# An antibody interface on a putative Se/S carrier protein

Our target is a putative Se/S carrier protein-like domain-containing protein from a Clostridiales bacterium, possibly just one domain of it.

Target sequence: MQKCILVKSVTHAQKAKSLLSSKGISSYISKQNYSKSLGCAWCVKIESGDINKSINVLESGGVKMTGDIFDV

The site spans a helix, a bit of strand and several loops, mixing hydrophobic side chains with charges of both signs. The binder is an antibody Fv.

Starting design: VH: EVQLLESGGDLIQPGGSLRLSCAASGVELRWASLSWVRQAPGKGLEWVSIIILSSRTGYADSVKGRFTISRDNSKNTLYLQMHSLRAEDTAVYYCARNHIYSPMDVWGKGTTVTVSS VL: DIVMTQSPSFLSASVGDRVTITCRASQGDEDDLAWYQQKPGKAPKLLIQAVSNLASGVPSRFSGSGSGTEFTLTISSLQPEDFATYYCQQYQRSTVTFGQGTKVEIK

Co-folded model of the target and the binder:
């Protein structure tokens, strides 16, 4: 089961994937519908078991997370 | 759709304590960041506090040491615990969906706190 | 903290007028700037994010521009429903700050 972490831009999504890979965490980049007012956003898809570690890795690495985490 | 509903506003004396609640639906609060924003009668918006995805918190200088933001993921509810209330804390208190790097796109209707003798 | 200063604090305008509101940040290194509309007795409503991106359902008469420390909200032809208070907000730092607001009134 995977979760989506929304990020500010495709550049942040690429940075996130790199950082997560350096910590042994697999991820996948896609566009997702997020909200009626904000439209589509960039998502880093991560296995649910890795989500808490991933939040800390991305925050420490300066990745701008911009939305709710949700199931995909 | 995401919905936020504040409650717990009341009339209270200076020096008193009060806890505000914000019930969330359409989102799991453990996976969201939320802020409290207040507006004194006839005044502008003032950010009060935030809790982010990592559970780190932030506070405006005007409330540091007196207010505590928290969440209960099992109840899907955000709280603002207020102590040592002052007349200048009189305001409508909103909760809003807010990540540090995104705007506030969902707001509750507000709950009113009045601090007076 | 980034201090946000709006000008003017209030303005009077007629329907059909072009209205410009300025927001100045005390410091700036990113364009994480939003605009909100608030009518009496209601919660604020997001109009614009990232300086210039209109939120869904916002009429095209609203536009945003600027960069660095100076930002502008423009209403190209004011409508009766646009009489409200407008706030700018920065979201580039962990502490969030709003401008003091600009009340737009009917002349």

Binder residues carry H: or L: for the heavy or light chain, and target residues have no prefix. Numbering runs sequentially along each chain, without an antibody scheme. Every structure here, and every verdict on binding, is computed rather than measured. Each trial makes one or more swaps in the working design, the best so far, and is compared with it.

## The CDR-H1 and CDR-H3 loops

Trial 1 combines H:W31E and H:R97S, and predicted affinity falls relative to the starting design. H:Trp31 lies against Lys3, Ile51, Ile55 and Ile69, with a backbone-to-backbone hydrogen bond to Ile69, while H:Arg97 forms a salt bridge with Asp68. The variant has no reliable placement. Putting a charge among isoleucines and removing a salt bridge could each hurt, and we cannot separate them.

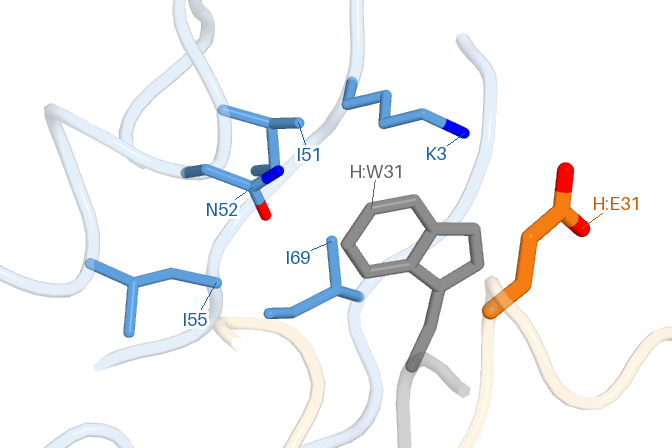
H:W31E beside Lys3, Ile51, Ile55 and Ile69, with the old side chain gray, the new one orange and target residues blue. Dashes in these pictures mark polar contacts in a single prediction; a bond that most other predictions lack is treated as absent in the text.

In trial 2, with H:H99S, H:I100L and L:A55Q, the modelled interaction is strengthened. H:His99 rests on Thr66 and Gly67 and hydrogen-bonds to Gly67 and Asp68. The smaller serine bonds to the backbone of Met65 instead. The other two positions make no lasting contact before or after, so the contacts hardly explain the gain. All three swaps enter the working design.

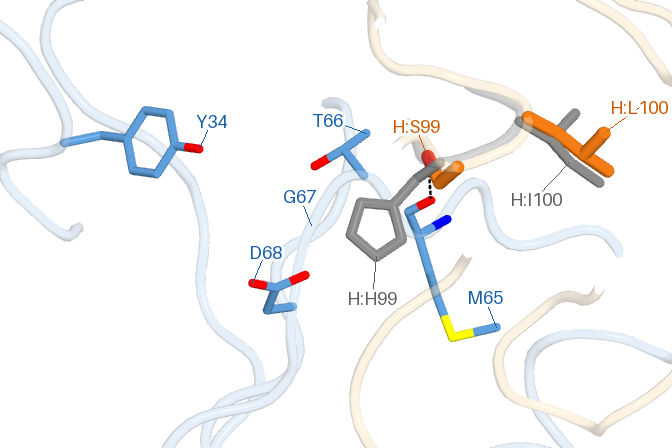
H:H99S and H:I100L near Met65, Thr66, Gly67 and Asp68.

Trial 3 brings H:W31V, H:A32K and H:S54H, which make a far poorer predicted binder. No convincing complex emerges. Valine offers much less surface than tryptophan, lysine adds bulk where H:Ala32 grazes Asp68, and histidine replaces a serine that hydrogen-bonds to Glu59. Any of these could matter.

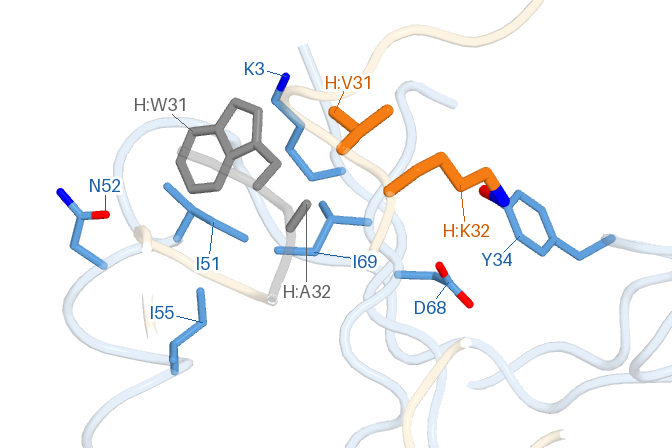
H:W31V and H:A32K with Lys3, Ile51, Ile55, Asp68 and Ile69.

In trial 4, H:W31Y with L:S94F strengthens predicted binding. Tyrosine keeps the packing on Lys3 and Ile69 and the backbone bond, but gives up Ile51 and Ile55. H:Arg56 stops packing on Glu59, H:Ser99 loses its Met65 bond, and position L:94 has no steady contact either way. Nothing here accounts for the gain, though a smaller aromatic ring is evidently tolerated. We carry both swaps forward.

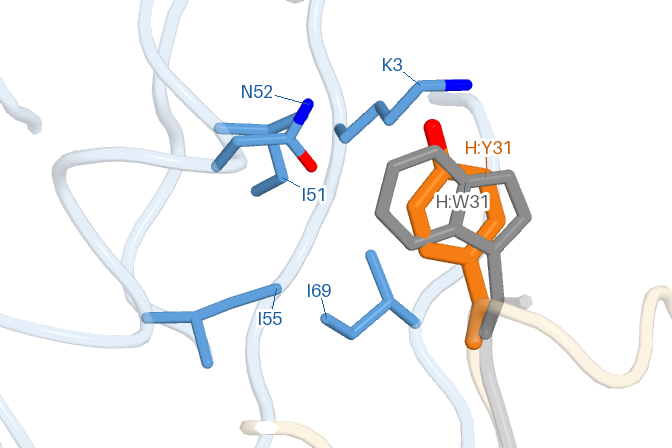
H:W31Y with Lys3, Ile51, Ile55 and Ile69.

Trial 5 pairs H:Y31F with H:S102R, and computed affinity drops sharply. The binder shifts: H:Phe31 meets Phe70 instead of Lys3 and Ile69, and H:Arg102 lies on Leu38, without the serine's bond to the Thr66 backbone. New contacts form with Asp68, but CDR-H2 lets go of Met65 and Glu59. Either the missing hydroxyl or the long arginine might drive the move.

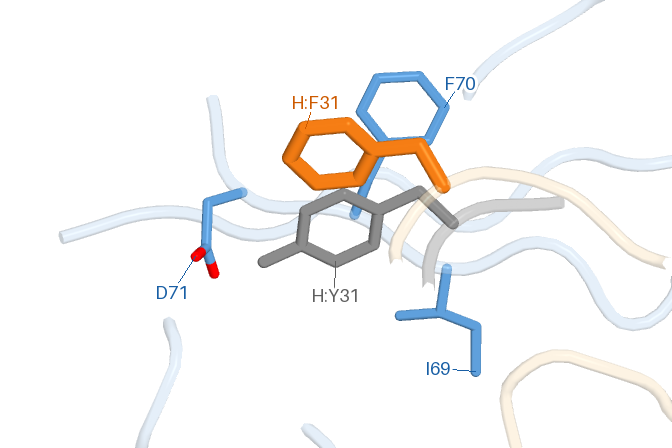
H:Y31F near Ile69, Phe70 and Asp71, with the old binder laid onto the new pose.

## CDR-L1 and the target's lysines

In trial 6, L:D32E, the predicted interaction grows stronger. Aspartate forms a salt bridge with Lys8 only. Glutamate packs against and pairs with both Lys8 and Lys64, and neighbouring L:Asp31 now pairs with Lys8 too. The charge is unchanged, so the likely benefit is the reach of an extra methylene. This swap joins the working design.

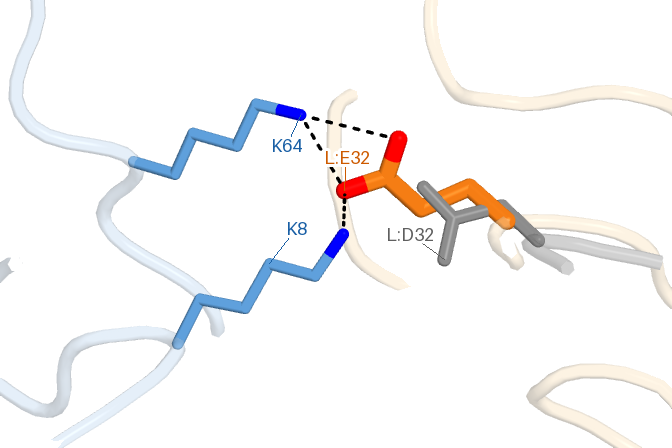
L:D32E with Lys8 and Lys64.

Trial 7, H:Y101W with L:E32D, gives a much poorer binder in the model. Tryptophan lies against Lys64, as the tyrosine does. The shorter acid retains only its Lys8 salt bridge, and L:Asp31 loses its own. That reverses the previous trial's new contacts, although the larger ring may add to the cost.

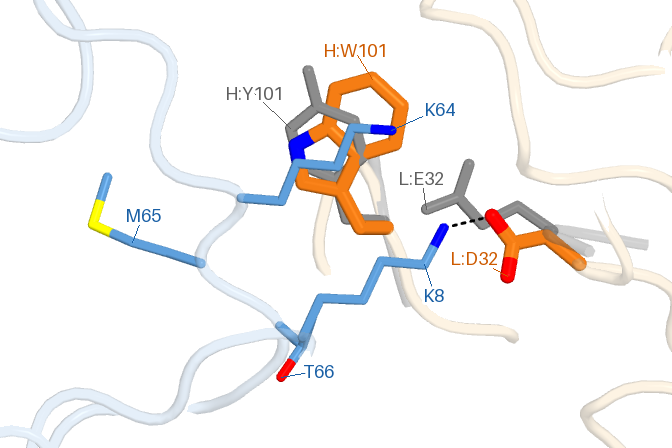
H:Y101W and L:E32D with Lys8, Lys64, Met65 and Thr66.

## CDR-H2 and the helix

In trial 8, H:I52T greatly weakens predicted binding. Isoleucine only brushes the helix residue Glu59, whereas threonine hydrogen-bonds to it. Elsewhere, L:Glu32 stops packing on Lys64. Perhaps isoleucine supports the loop's shape, or the new bond fails to repay the cost of displacing water.

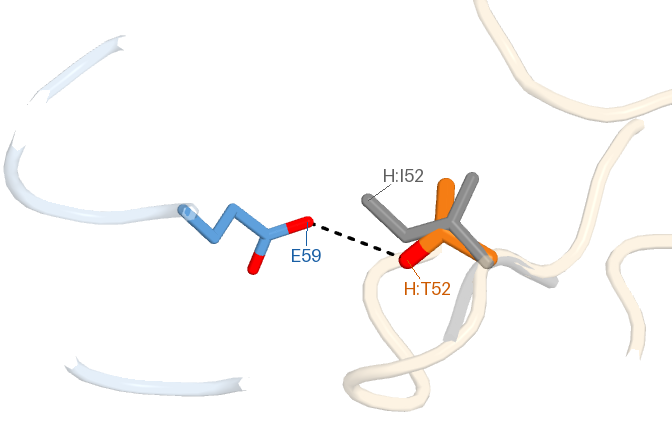
H:I52T beside Glu59.

Trial 9 is H:S54A, and expected affinity falls steeply. The swap removes just the hydroxyl that bonds to Glu59, and the binder can no longer be placed with confidence. That suggests this small polar group helps position the loop.

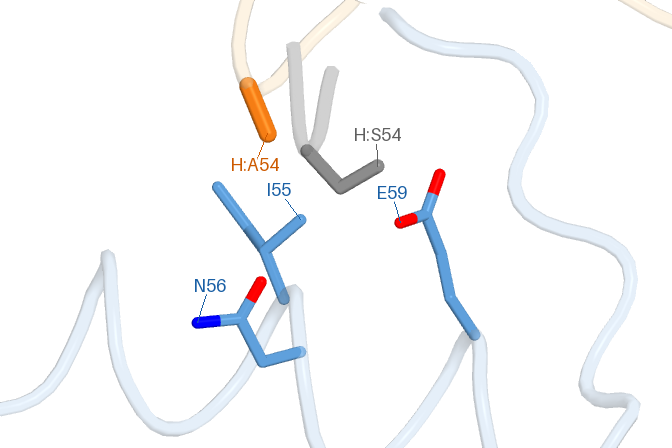
H:S54A with Ile55, Asn56 and Glu59.

With H:L53V and L:E32V in trial 10, the modelled interaction is much weakened. H:Leu53 sits against Met65 and Ile69, which the shorter valine may struggle to reach, and valine at L:32 cannot form salt bridges with the lysines. No dependable pose results, and either swap could be responsible.

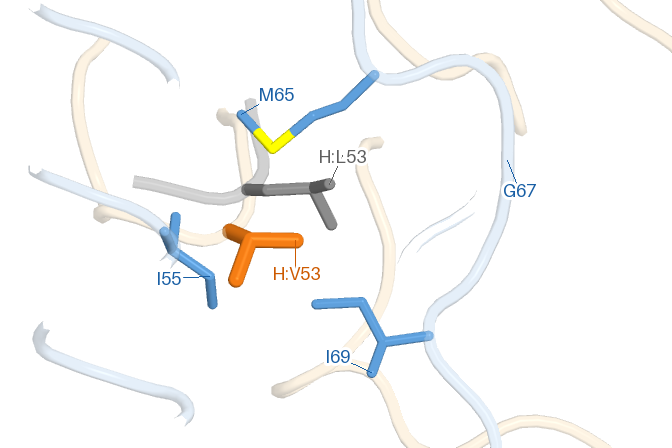
H:L53V with Ile55, Met65, Gly67 and Ile69, the variant laid onto the earlier design's pose.

## Across the heavy and light loops

Trial 11 combines H:Y101I, H:S102T and L:S56K, making a far poorer predicted binder. Again the placement is uncertain. Isoleucine removes the flat ring against Lys64, threonine adds a methyl where serine fits against Thr66, and lysine brings a charge where L:Ser56 skims Ser37. We cannot apportion the loss.

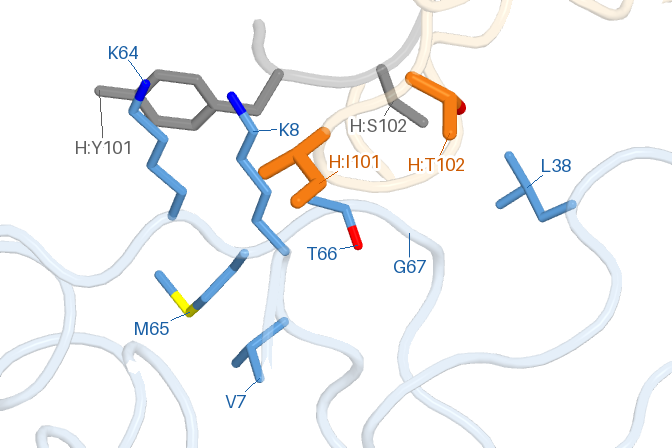
H:Y101I and H:S102T with Lys8, Lys64 and Thr66, the variant laid onto the earlier design's pose.

In trial 12, H:I52T with L:Q92E sharply weakens computed binding. Threonine again bonds to Glu59, and L:Glu32 again loses its packing on Lys64. H:Ser99 settles against Thr66 and Gly67, while neither residue at L:92 holds a target contact. The result resembles H:I52T alone.

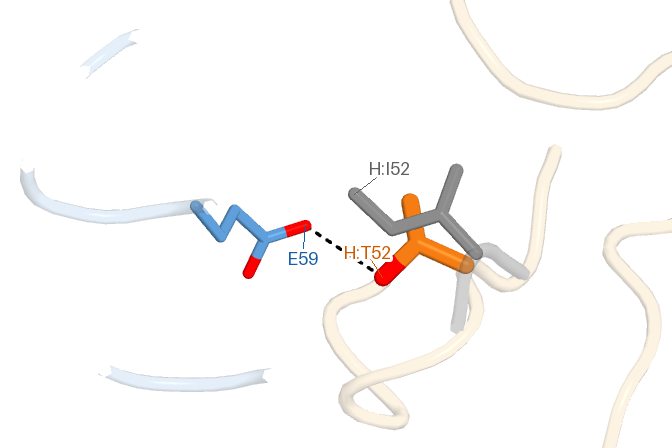
H:I52T next to Glu59.

Trial 13 joins H:I52T and H:S54A, and predicted affinity is far below that of the working design. The hydrogen bond to Glu59 passes from H:54 to H:52. The alanine and H:Arg56 pack on Glu59, and H:Ser99 on Thr66. There is a pose now, unlike with H:S54A alone, but the relocated hydroxyl seems to be no substitute.

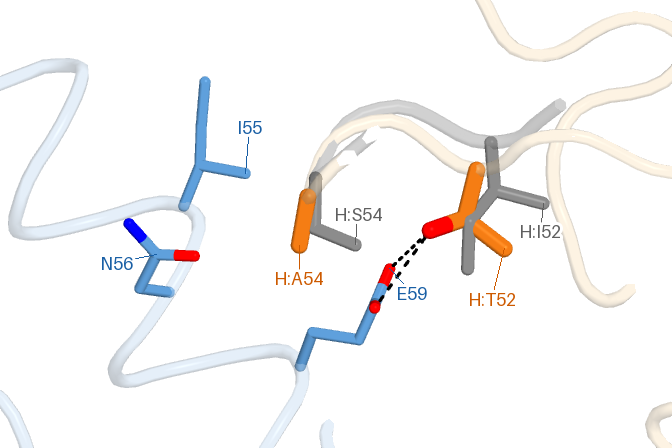
H:I52T and H:S54A with Ile55, Asn56 and Glu59.

In trial 14, with H:Y31E, H:I52L and H:L53I, the predicted interaction is greatly weakened. The binder docks differently. H:Glu31 lies by Ser35 instead of Lys3 and Ile69, and H:Leu52 meets Gly67 and Asp68. H:Ile53 trades Met65 and Ile69 for Leu38, Phe70 and a backbone hydrogen bond with Asp68. Losing the ring and reshaping CDR-H2 may together undo the original fit.

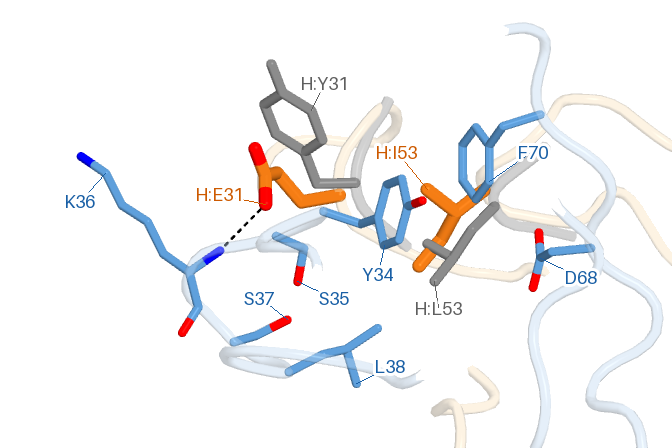
H:Y31E and H:L53I with Ser35, Leu38, Asp68 and Phe70, the old binder laid onto the new pose.

Trial 15, with H:E28D, H:I52T and H:S54A, yields a much poorer binder by prediction. Neither acid at H:28 engages the target steadily. Threonine packs on and bonds to Glu59, while alanine touches Asn56 and Glu59 and bonds to the latter through its backbone. H:Ser99 regains its Met65 bond, and L:Gln49 leaves Leu38. Extra contacts around Glu59 apparently do not compensate for replacing the isoleucine and serine.

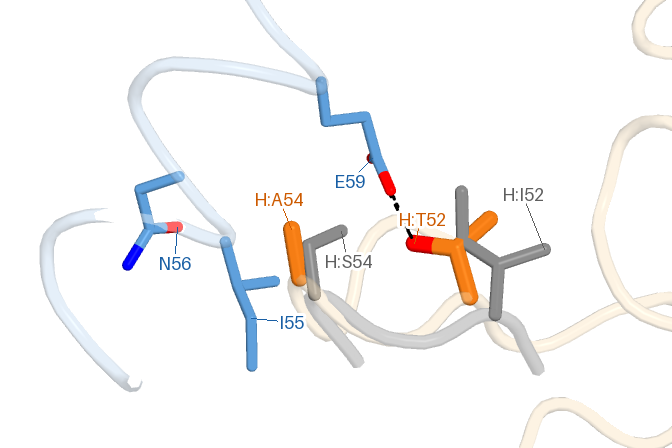
H:I52T and H:S54A facing Ile55, Asn56 and Glu59.

In trial 16, H:A32K strongly weakens predicted binding. Alanine makes only a glancing contact with Asp68, and lysine might seem a natural partner for that acid. Yet no credible pose is found, perhaps because there is no room for a long side chain. This swap could by itself account for the loss in trial 3.

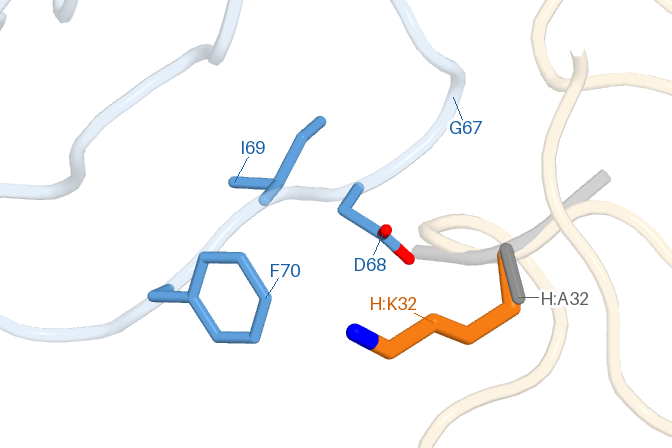
H:A32K near Gly67, Asp68, Ile69 and Phe70.

## The whole interface

The best design overall comes from trial 6 and carries H:W31Y, H:H99S, H:I100L, L:D32E, L:A55Q and L:S94F. It is predicted to bind far better than the start, with moderate confidence in the modelled interface.

Final design: VH: EVQLLESGGDLIQPGGSLRLSCAASGVELRYASLSWVRQAPGKGLEWVSIIILSSRTGYADSVKGRFTISRDNSKNTLYLQMHSLRAEDTAVYYCARNSLYSPMDVWGKGTTVTVSS VL: DIVMTQSPSFLSASVGDRVTITCRASQGDEDELAWYQQKPGKAPKLLIQAVSNLQSGVPSRFSGSGSGTEFTLTISSLQPEDFATYYCQQYQRFTVTFGQGTKVEIK

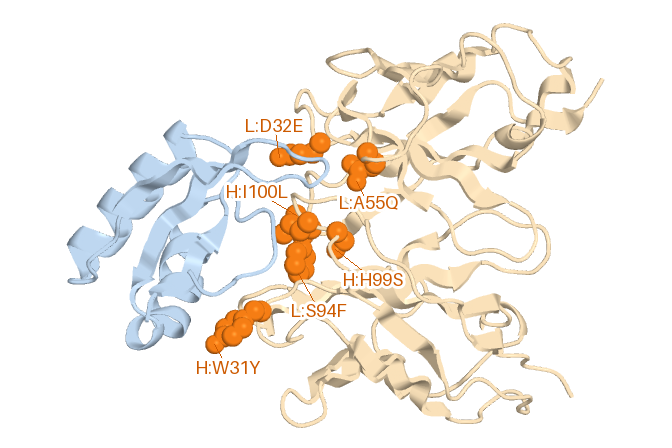
The whole final complex, target pale blue and binder pale orange, with side chains that differ from the start as orange spheres.

So what does this target want? The predictions favor acids in CDR-L1 facing Lys8 and Lys64, especially the longer glutamate at L:32. They favor the small hydroxyl of H:Ser54 at Glu59, with isoleucine kept at H:52 and little bulk at H:32. These preferences rest on single swaps.

With less certainty, they favor H:Tyr31 against Lys3 and Ile69, H:Leu53 against Met65 and Ile69, H:Tyr101 along Lys64 and H:Ser102 at the Thr66 backbone. H:Arg56 and H:Arg97 supply positive partners for Glu59 and Asp68. In the final model, H:Arg30 and L:Gln55 also hydrogen-bond to Asn52 and Ser37, and L:Gln49 rests on Leu38.

The predictions argue against lysine at H:32, threonine at H:52, alanine at H:54 and a shorter side chain at L:32, and more tentatively against giving up the aromatic ring at H:31. Around Glu59 in particular, they favor keeping the existing fit over adding a hydrogen bond.